Tuning a helical minibinder against an actinomycete oxidase-like protein

The starting design is a 63-residue, three-helix minibinder that lays its second and third helices across a patch of β-strands and an adjoining loop. Its target is a pyridoxamine 5'-phosphate oxidase putative domain-containing protein from Actinomycetes. Every structure and outcome here comes from computer prediction, with nothing measured in a lab.

Target: MLQNDGFRALDRQLCLRLLARVPVGRVVYTKQALPAVLPVNFCLDADSSVLLRTSAGSDLVRAIDGAVVAFEADEFDAATRSGWSVVVTGRASLLTDADAHAPCPAGGPDSWMPVRDDVLVRIDSEVVTGRELRGA

Starting binder: SEIERARRDFEEEERKFYALRNSGKASVEELNRQKQKALDAGLEYAKKDPGFTDYFVDFIKHN

Modelled complex:
Amino acid sequence: MLQNDGFRALDRQLCLRLLARVPVGRVVYTKQALPAVLPVNFCLDADSSVLLRTSAGSDLVRAIDGAVVAFEADEFDAATRSGWSVVVTGRASLLTDADAHAPCPAGGPDSWMPVRDDVLVRIDSEVVTGRELRGA
Amino acid sequence: SEIERARRDFEEEERKFYALRNSGKASVEELNRQKQKALDAGLEYAKKDPGFTDYFVDFIKHN
Repeated sequence: MLQNDGFRALDRQLCLRLLARVPVGRVVYTKQALPAVLPVNFCLDADSSVLLRTSAGSDLVRAIDGAVVAFEADEFDAATRSGWSVVVTGRASLLTDADAHAPCPAGGPDSWMPVRDDVLVRIDSEVVTGRELRGA
Repeated sequence: SEIERARRDFEEEERKFYALRNSGKASVEELNRQKQKALDAGLEYAKKDPGFTDYFVDFIKHN
């Protein structure tokens, strides 16, 4: 049973504005030929790419440089049965130390934890799709 | 056309990936390389054809 009734497709600009409203999303990536999902703190950079921090020793860092991934964020209100979901699909890259100094100019979190071995990952916003569920 | 070529490129790499996985004999490294080829081709197709994007996201999520 498809649930396409009640969903509205969103254009790119609205999708990017909605992403800016939440601090956490999920990366879907390939880990040893299987899909893996990792919740991450993120922001958008000036190019509207997704920026996130993760541990340098993480499976994500080992898997992700140059790979195509998906990133999803959403916000739903169960009481009104309304909300949105946005997926960014694009190529991920590991940022160098020089690139890491200015990746979130809009005041997004550079790190929520005092972890000194973080690496910064950028996911290019090459394909952005979104859906909105409007409540009654 | 560019869109039809992108579709065929993705479909070929997808077919190779499933054939390799369904063989039951591929190493993890071989599967990973072929999946990356399918993902690369799928991204190029999704950039050209918005109607493909839902399928591509599902491919990423399930494979």

On helix 2, the binder's Val28, Leu31 and Asn32 meet the target loop at Gln32 and Ala33, while Lys35, Leu39, Asp40, Leu43 and Lys47 run across the strands. Helix 3 adds Thr53, Phe56, Val57 and Ile60. Each step mutates the template, meaning the best design so far, and is judged against it. All mutations are in the binder.

Problem: What does Leu43→Trp do in helix 2?

Solution: The predicted effect is strongly negative. Leucine rests against the target's Val68, Thr89, Gly90 and Glu126, whereas the tryptophan variant cannot be placed reliably. The indole ring may be too bulky for this spot.

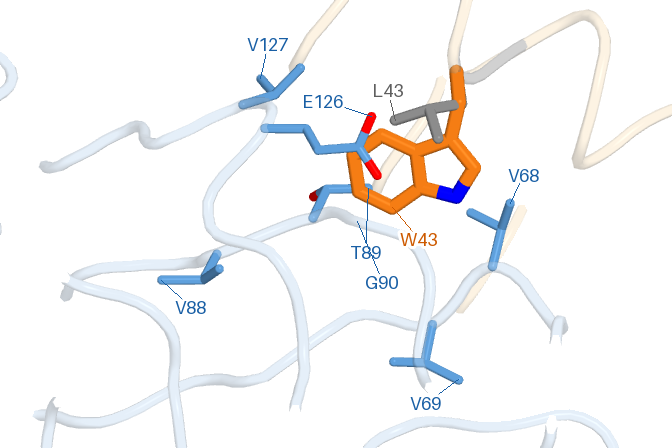
Leu43→Trp, overlaid on the template's pose near target Val68, Thr89, Gly90 and Glu126, with the old side chain gray, the new one orange and target residues blue. Dashes in these pictures mark polar contacts in a single prediction; the description keeps to bonds found in a majority of the models.

Problem: How does Leu43→Met fare?

Solution: It is a far poorer predicted binder, with no dependable binding position. Methionine is hydrophobic and close to leucine in size, so bulk alone is an unlikely explanation. Leucine's forked shape may be what fits against the target's Val68 and Thr89.

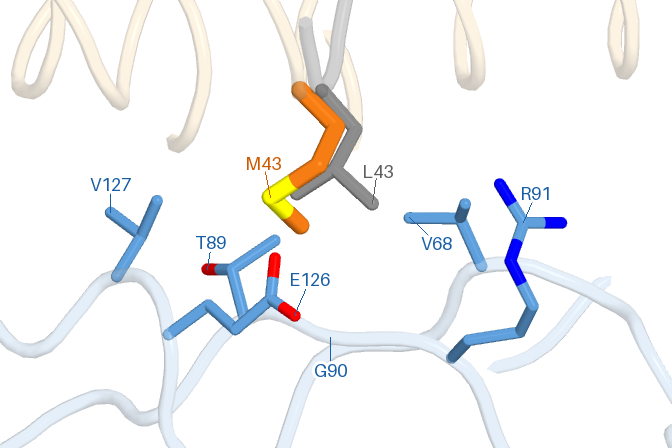
Leu43→Met beside target Val68, Thr89, Gly90 and Glu126.

Problem: What follows from Leu31→Glu, early in helix 2?

Solution: A large predicted loss. Leucine touches the target's Ala33, but glutamate finds no lasting partner. The interface also shifts: binder Val28 leaves target Gln32, and Lys35 loses its hydrogen bond and packing with target Thr30. Binder Val57 now reaches Ala70, and Ile60 meets Val69 and makes a backbone hydrogen bond to Thr30, without making up the difference. A charge here seems to unsettle helix 2's seat on the loop.

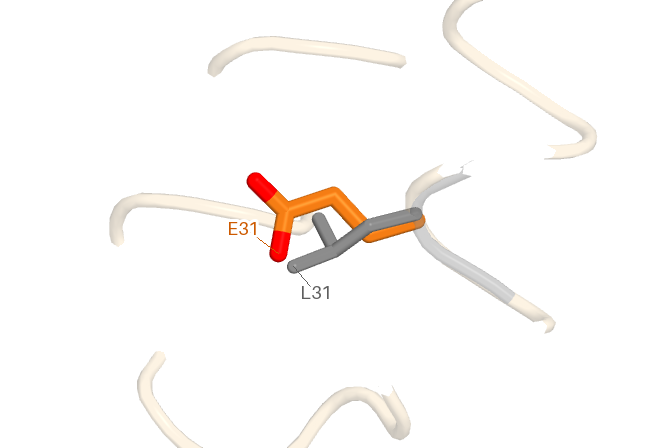
Leu31→Glu, with the old binder overlaid on the new pose and no target residue near enough to draw.

Problem: What is the effect of Val57→Ile in helix 3?

Solution: The variant is predicted to bind more tightly and becomes the template. Both side chains lie against the target's Val87. Isoleucine keeps valine's branch near the backbone and adds a carbon, which probably fills this hydrophobic contact better.

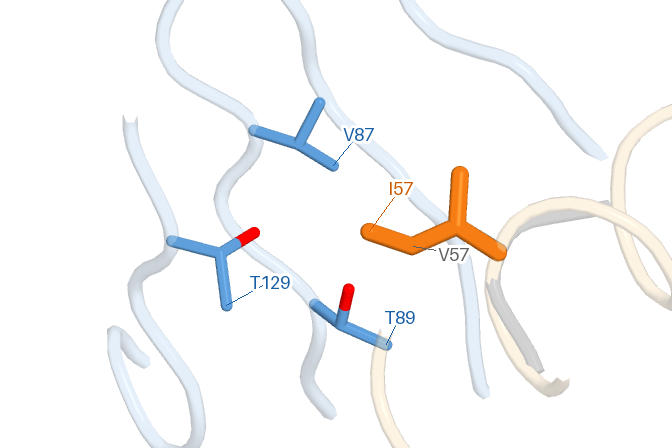
Val57→Ile beside target Val87, Thr89 and Thr129.

Problem: How does Asn32→His in helix 2 compare?

Solution: It comes out far behind in the prediction. In the current template, asparagine touches the target's Ala33 and hydrogen-bonds to its backbone. With histidine, the docking becomes uncertain. The ring can form hydrogen bonds too, but perhaps not with the small amide's geometry.

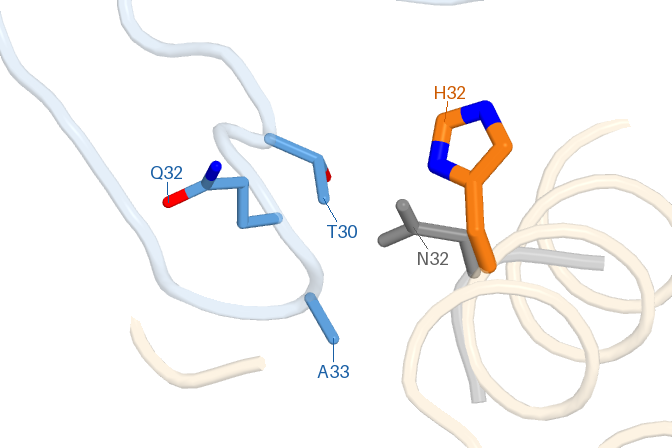
Asn32→His beside target Thr30, Gln32 and Ala33.

Problem: What happens with Leu43→Glu?

Solution: Binding is predicted to be much weaker, and no trustworthy complex emerges. Glutamate gives up leucine's hydrophobic fit, like the other replacements, and would also bring a negative charge close to the target's Glu126.

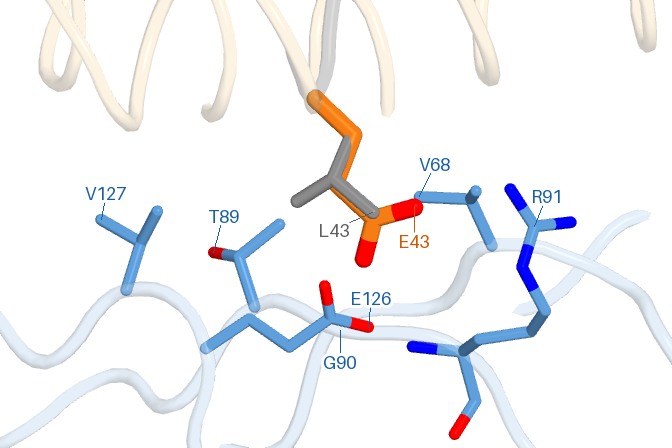
Leu43→Glu, overlaid on the template's pose near target Val68, Thr89 and Glu126.

Problem: What does Gln36→Lys do in the middle of helix 2?

Solution: The predicted effect is sharply negative. Glutamine only grazes the target's Thr30, Ala67 and Val68, yet the lysine variant has no well-defined placement. Such light contacts do not explain the loss, though a charge beside this uncharged patch may be costly.

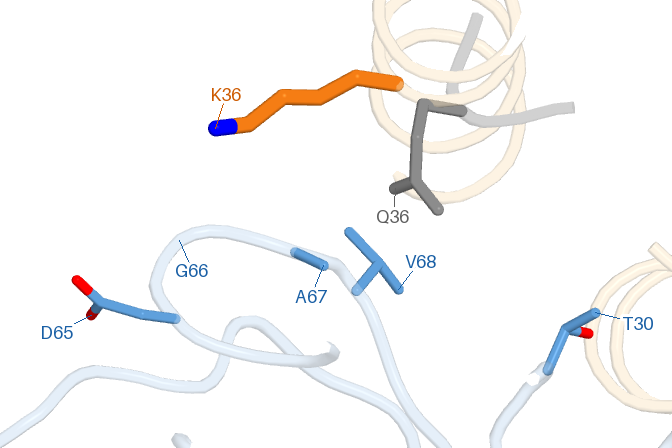
Gln36→Lys beside target Thr30, Ala67 and Val68.

Problem: What comes of Leu43→Ile?

Solution: This is a much poorer predicted binder, whose position on the target is unresolved. Isoleucine has the same atoms as leucine but branches closer to the backbone. That points to shape as the requirement against the target's Val68, Thr89 and Gly90.

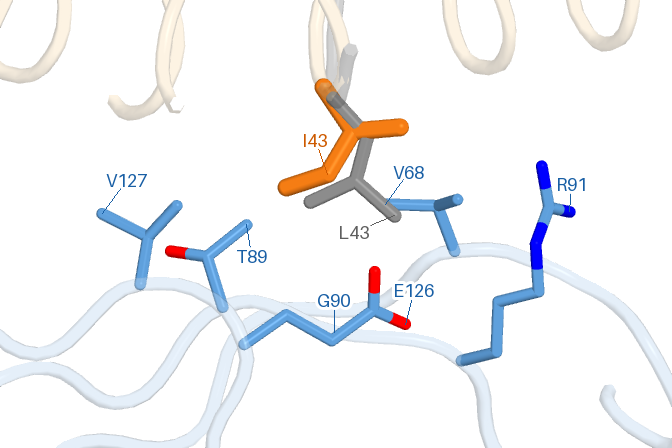
Leu43→Ile beside target Val68, Thr89, Gly90 and Glu126.

Problem: How does Asn22→Arg in helix 1 fare?

Solution: The prediction is essentially unchanged, and the template keeps asparagine. Neither side chain holds a contact with the target, which probably explains why the added length and charge matter little.

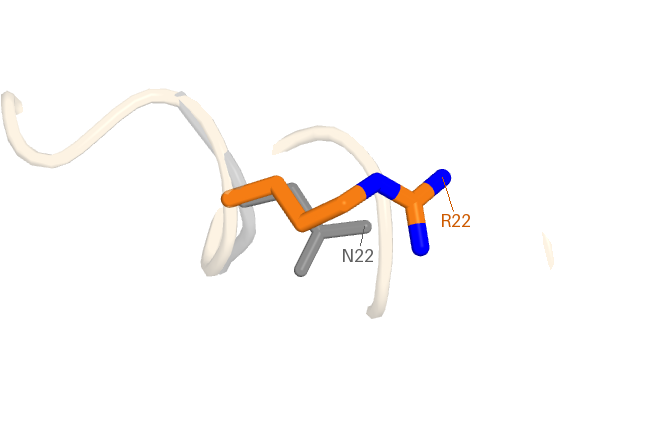
Asn22→Arg, with no target residue near enough to draw.

Problem: What is the effect of Asn63→Val at the C-terminus?

Solution: It brings a large predicted loss. Asparagine just brushes the target's Ala33, Leu34 and Pro35, while valine leaves the binding mode in doubt. The faint contacts offer no clear reason.

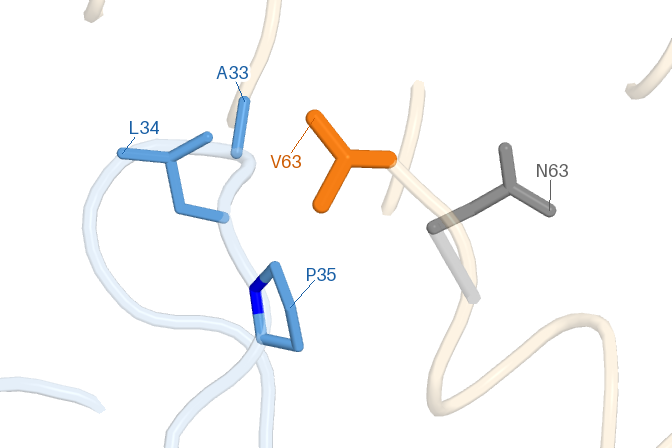
Asn63→Val beside target Ala33, Leu34 and Pro35.

Problem: And Asn63→Ile?

Solution: This too is predicted to bind much more weakly, with no settled arrangement on the target. Both replacements are hydrophobic and β-branched, so the chain end may prefer a polar residue or asparagine's greater backbone freedom.

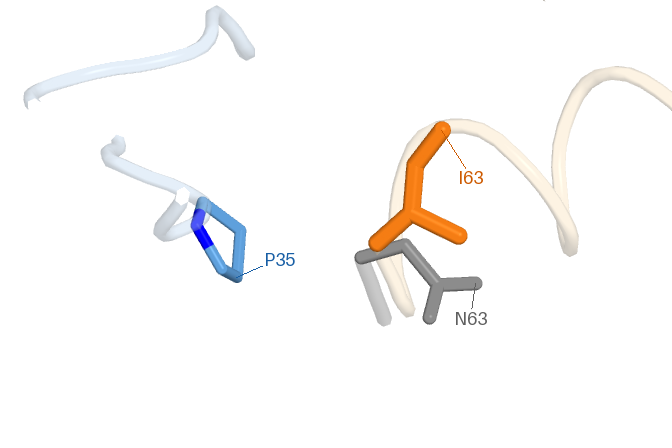
Asn63→Ile beside target Pro35.

Problem: What follows from Ala38→Val in helix 2?

Solution: The variant comes out ahead in the prediction, so Val38 joins Ile57 in the template. Neither alanine nor valine keeps a contact with the target, leaving the gain unexplained by the interface. Valine might improve packing among the binder's own helices.

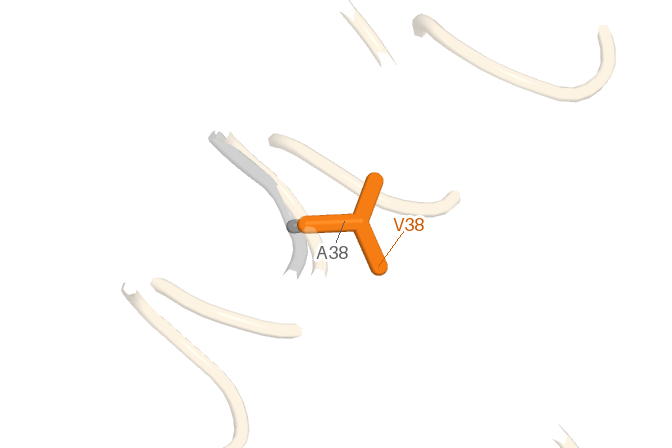
Ala38→Val, with no target residue near enough to draw.

Problem: What does Leu39→Val do in helix 2?

Solution: The predicted effect is heavily negative. Leucine leans on the target's Val68, and with valine no reliable docking remains. The shorter side chain probably cannot span the gap, and valine is also less suited to a helix.

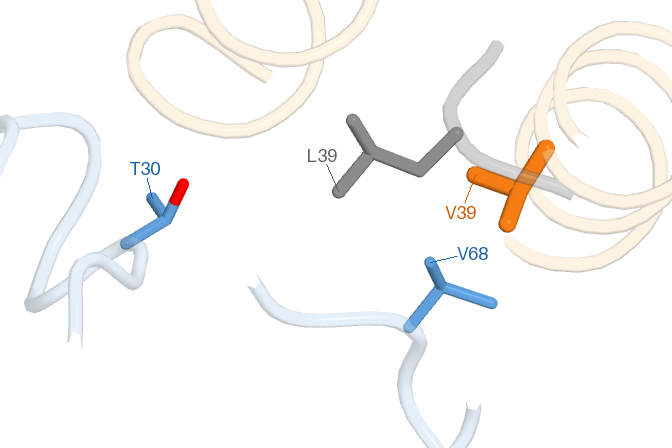
Leu39→Val beside target Thr30 and Val68.

Problem: How does Asn32→Ala compare?

Solution: It falls far behind in the prediction, and its placement is uncertain. Alanine cannot make asparagine's side-chain hydrogen bond to the backbone of target Ala33. Since both a larger and a smaller residue lose, that precise bond is a likely anchor.

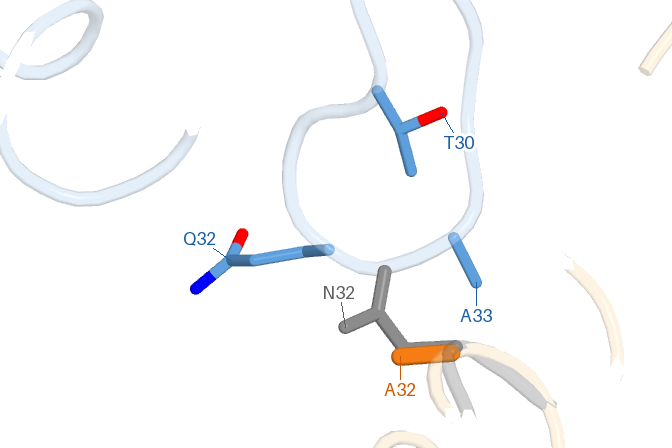
Asn32→Ala, overlaid on the template's pose near target Thr30, Gln32 and Ala33.

Problem: What happens with Leu43→Val?

Solution: The result is a large predicted loss, without a credible bound arrangement. Valine likely falls short of the surface around the target's Thr89 and Gly90. Larger, smaller, charged and similarly sized replacements all fare badly, suggesting a close match to leucine itself.

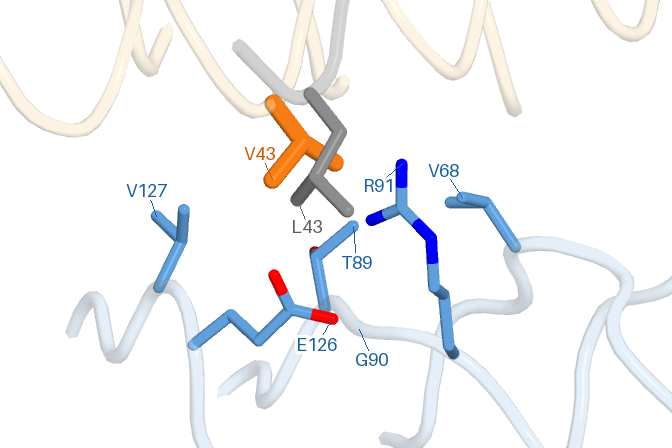
Leu43→Val beside target Val68, Thr89, Gly90 and Glu126.

Problem: What comes of Val28→Ile at the start of helix 2?

Solution: The predicted effect is neutral, and the template keeps valine. Either side chain touches the target's Gln32. At this edge of the interface, the extra carbon seems to find nothing more to bury.

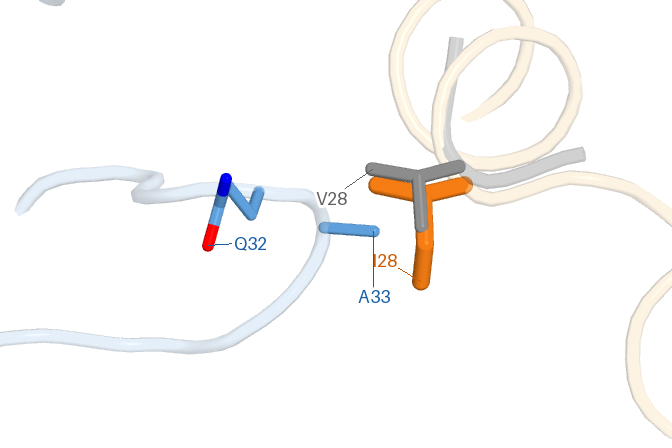
Binder Val28→Ile beside target Gln32 and Ala33.

Problem: How does Asp40→Leu in helix 2 fare?

Solution: It is predicted to bind more weakly. Aspartate forms a salt bridge with the target's Arg91, which leucine trades for contact with Val68. Binder Glu44 also ends up near the like-charged target Glu126, while binder Thr53 loses Val127 and Phe56 loses Val68. The salt bridge appears to help align the binder in a way extra hydrophobic contact cannot.

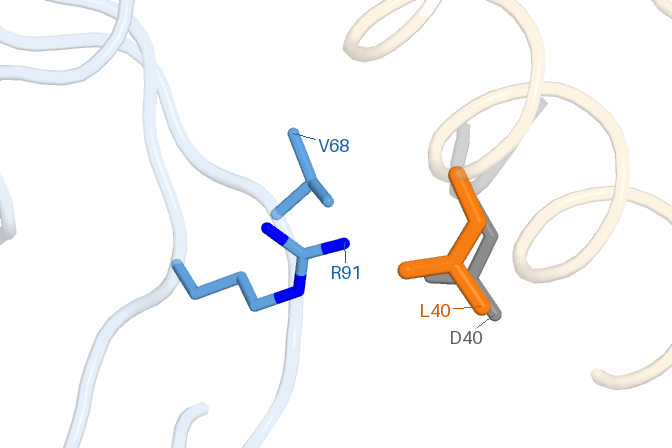
Asp40→Leu beside target Val68 and Arg91.

Problem: What is the effect of Lys61→Tyr near the end of helix 3?

Solution: It gives a predicted gain and is carried forward with Ile57 and Val38. Lysine only skims the target's Val28 and Pro35, whereas tyrosine settles against that valine. Its ring probably covers this hydrophobic surface better than a flexible, charged chain.

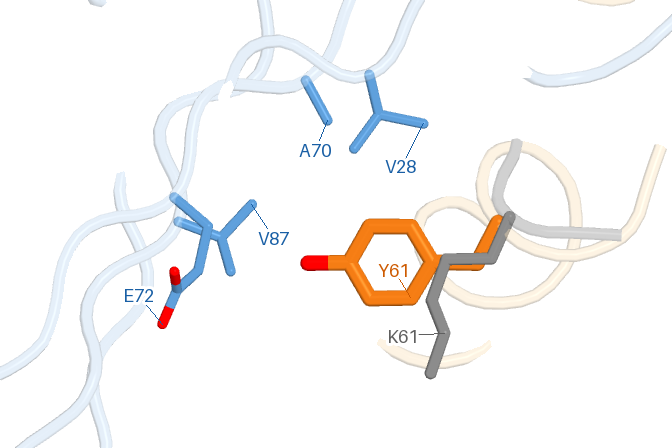
Lys61→Tyr beside target Val28, Ala70, Glu72 and Val87.

Problem: What does Ile57→Met do?

Solution: The variant is a poorer predicted binder, so isoleucine stays. Methionine still touches the target's Val87, but binder Thr53, Phe56 and Ile60 lose their contacts with Val127, Val68 and Ala70, respectively. Among valine, isoleucine and methionine, isoleucine seems to offer the best mix of filling and compactness for seating helix 3.

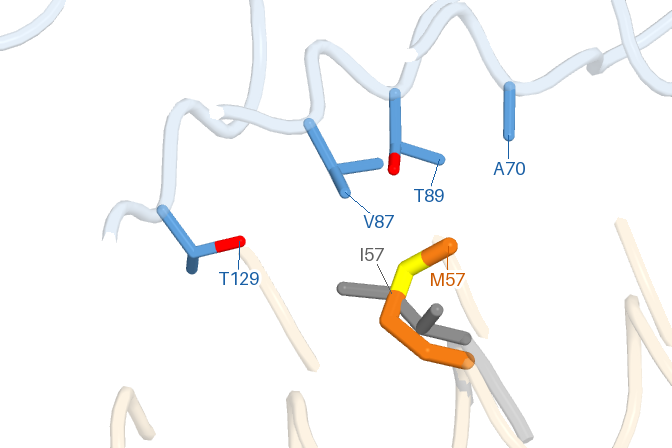
Ile57→Met beside target Ala70, Val87, Thr89 and Thr129.

The best design overall carries Ala38→Val + Val57→Ile + Lys61→Tyr. It is predicted to bind far more tightly than the start, with a confidently modelled interface. That interface also includes a salt bridge from binder Asp54 to target Arg131, which cannot be credited to any one mutation.

Final binder: SEIERARRDFEEEERKFYALRNSGKASVEELNRQKQKVLDAGLEYAKKDPGFTDYFIDFIYHN

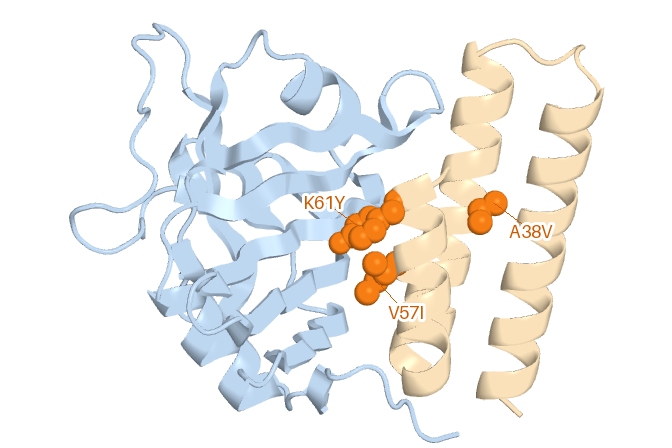
The final complex, with the target pale blue, the binder pale orange and the side chains that differ from the start as orange spheres.

Against this target, the predictions favor closely fitted hydrophobic side chains over the strands. On helix 2, that means Leu39 on the target's Val68 and, above all, Leu43 on Val68, Thr89 and Gly90. On helix 3, it means Ile57 on Val87 and Tyr61 on the target's Val28, alongside the unvaried Phe56 and Ile60. Away from the target, valine is favored over alanine at binder position 38.

Around this core, the predictions favor specific polar partners: binder Asn32 for the backbone of Ala33, and Asp40 for Arg91. Binder Lys35 with Thr30, Lys47 with Glu126 and Asp54 with Arg131 complete the modelled rim, though none was varied. The changes to avoid are reshaping Leu43, shortening Leu39, replacing Asn32 or Asp40, and placing glutamate at 31, lysine at 36, methionine at 57 or a β-branched hydrophobic residue at 63.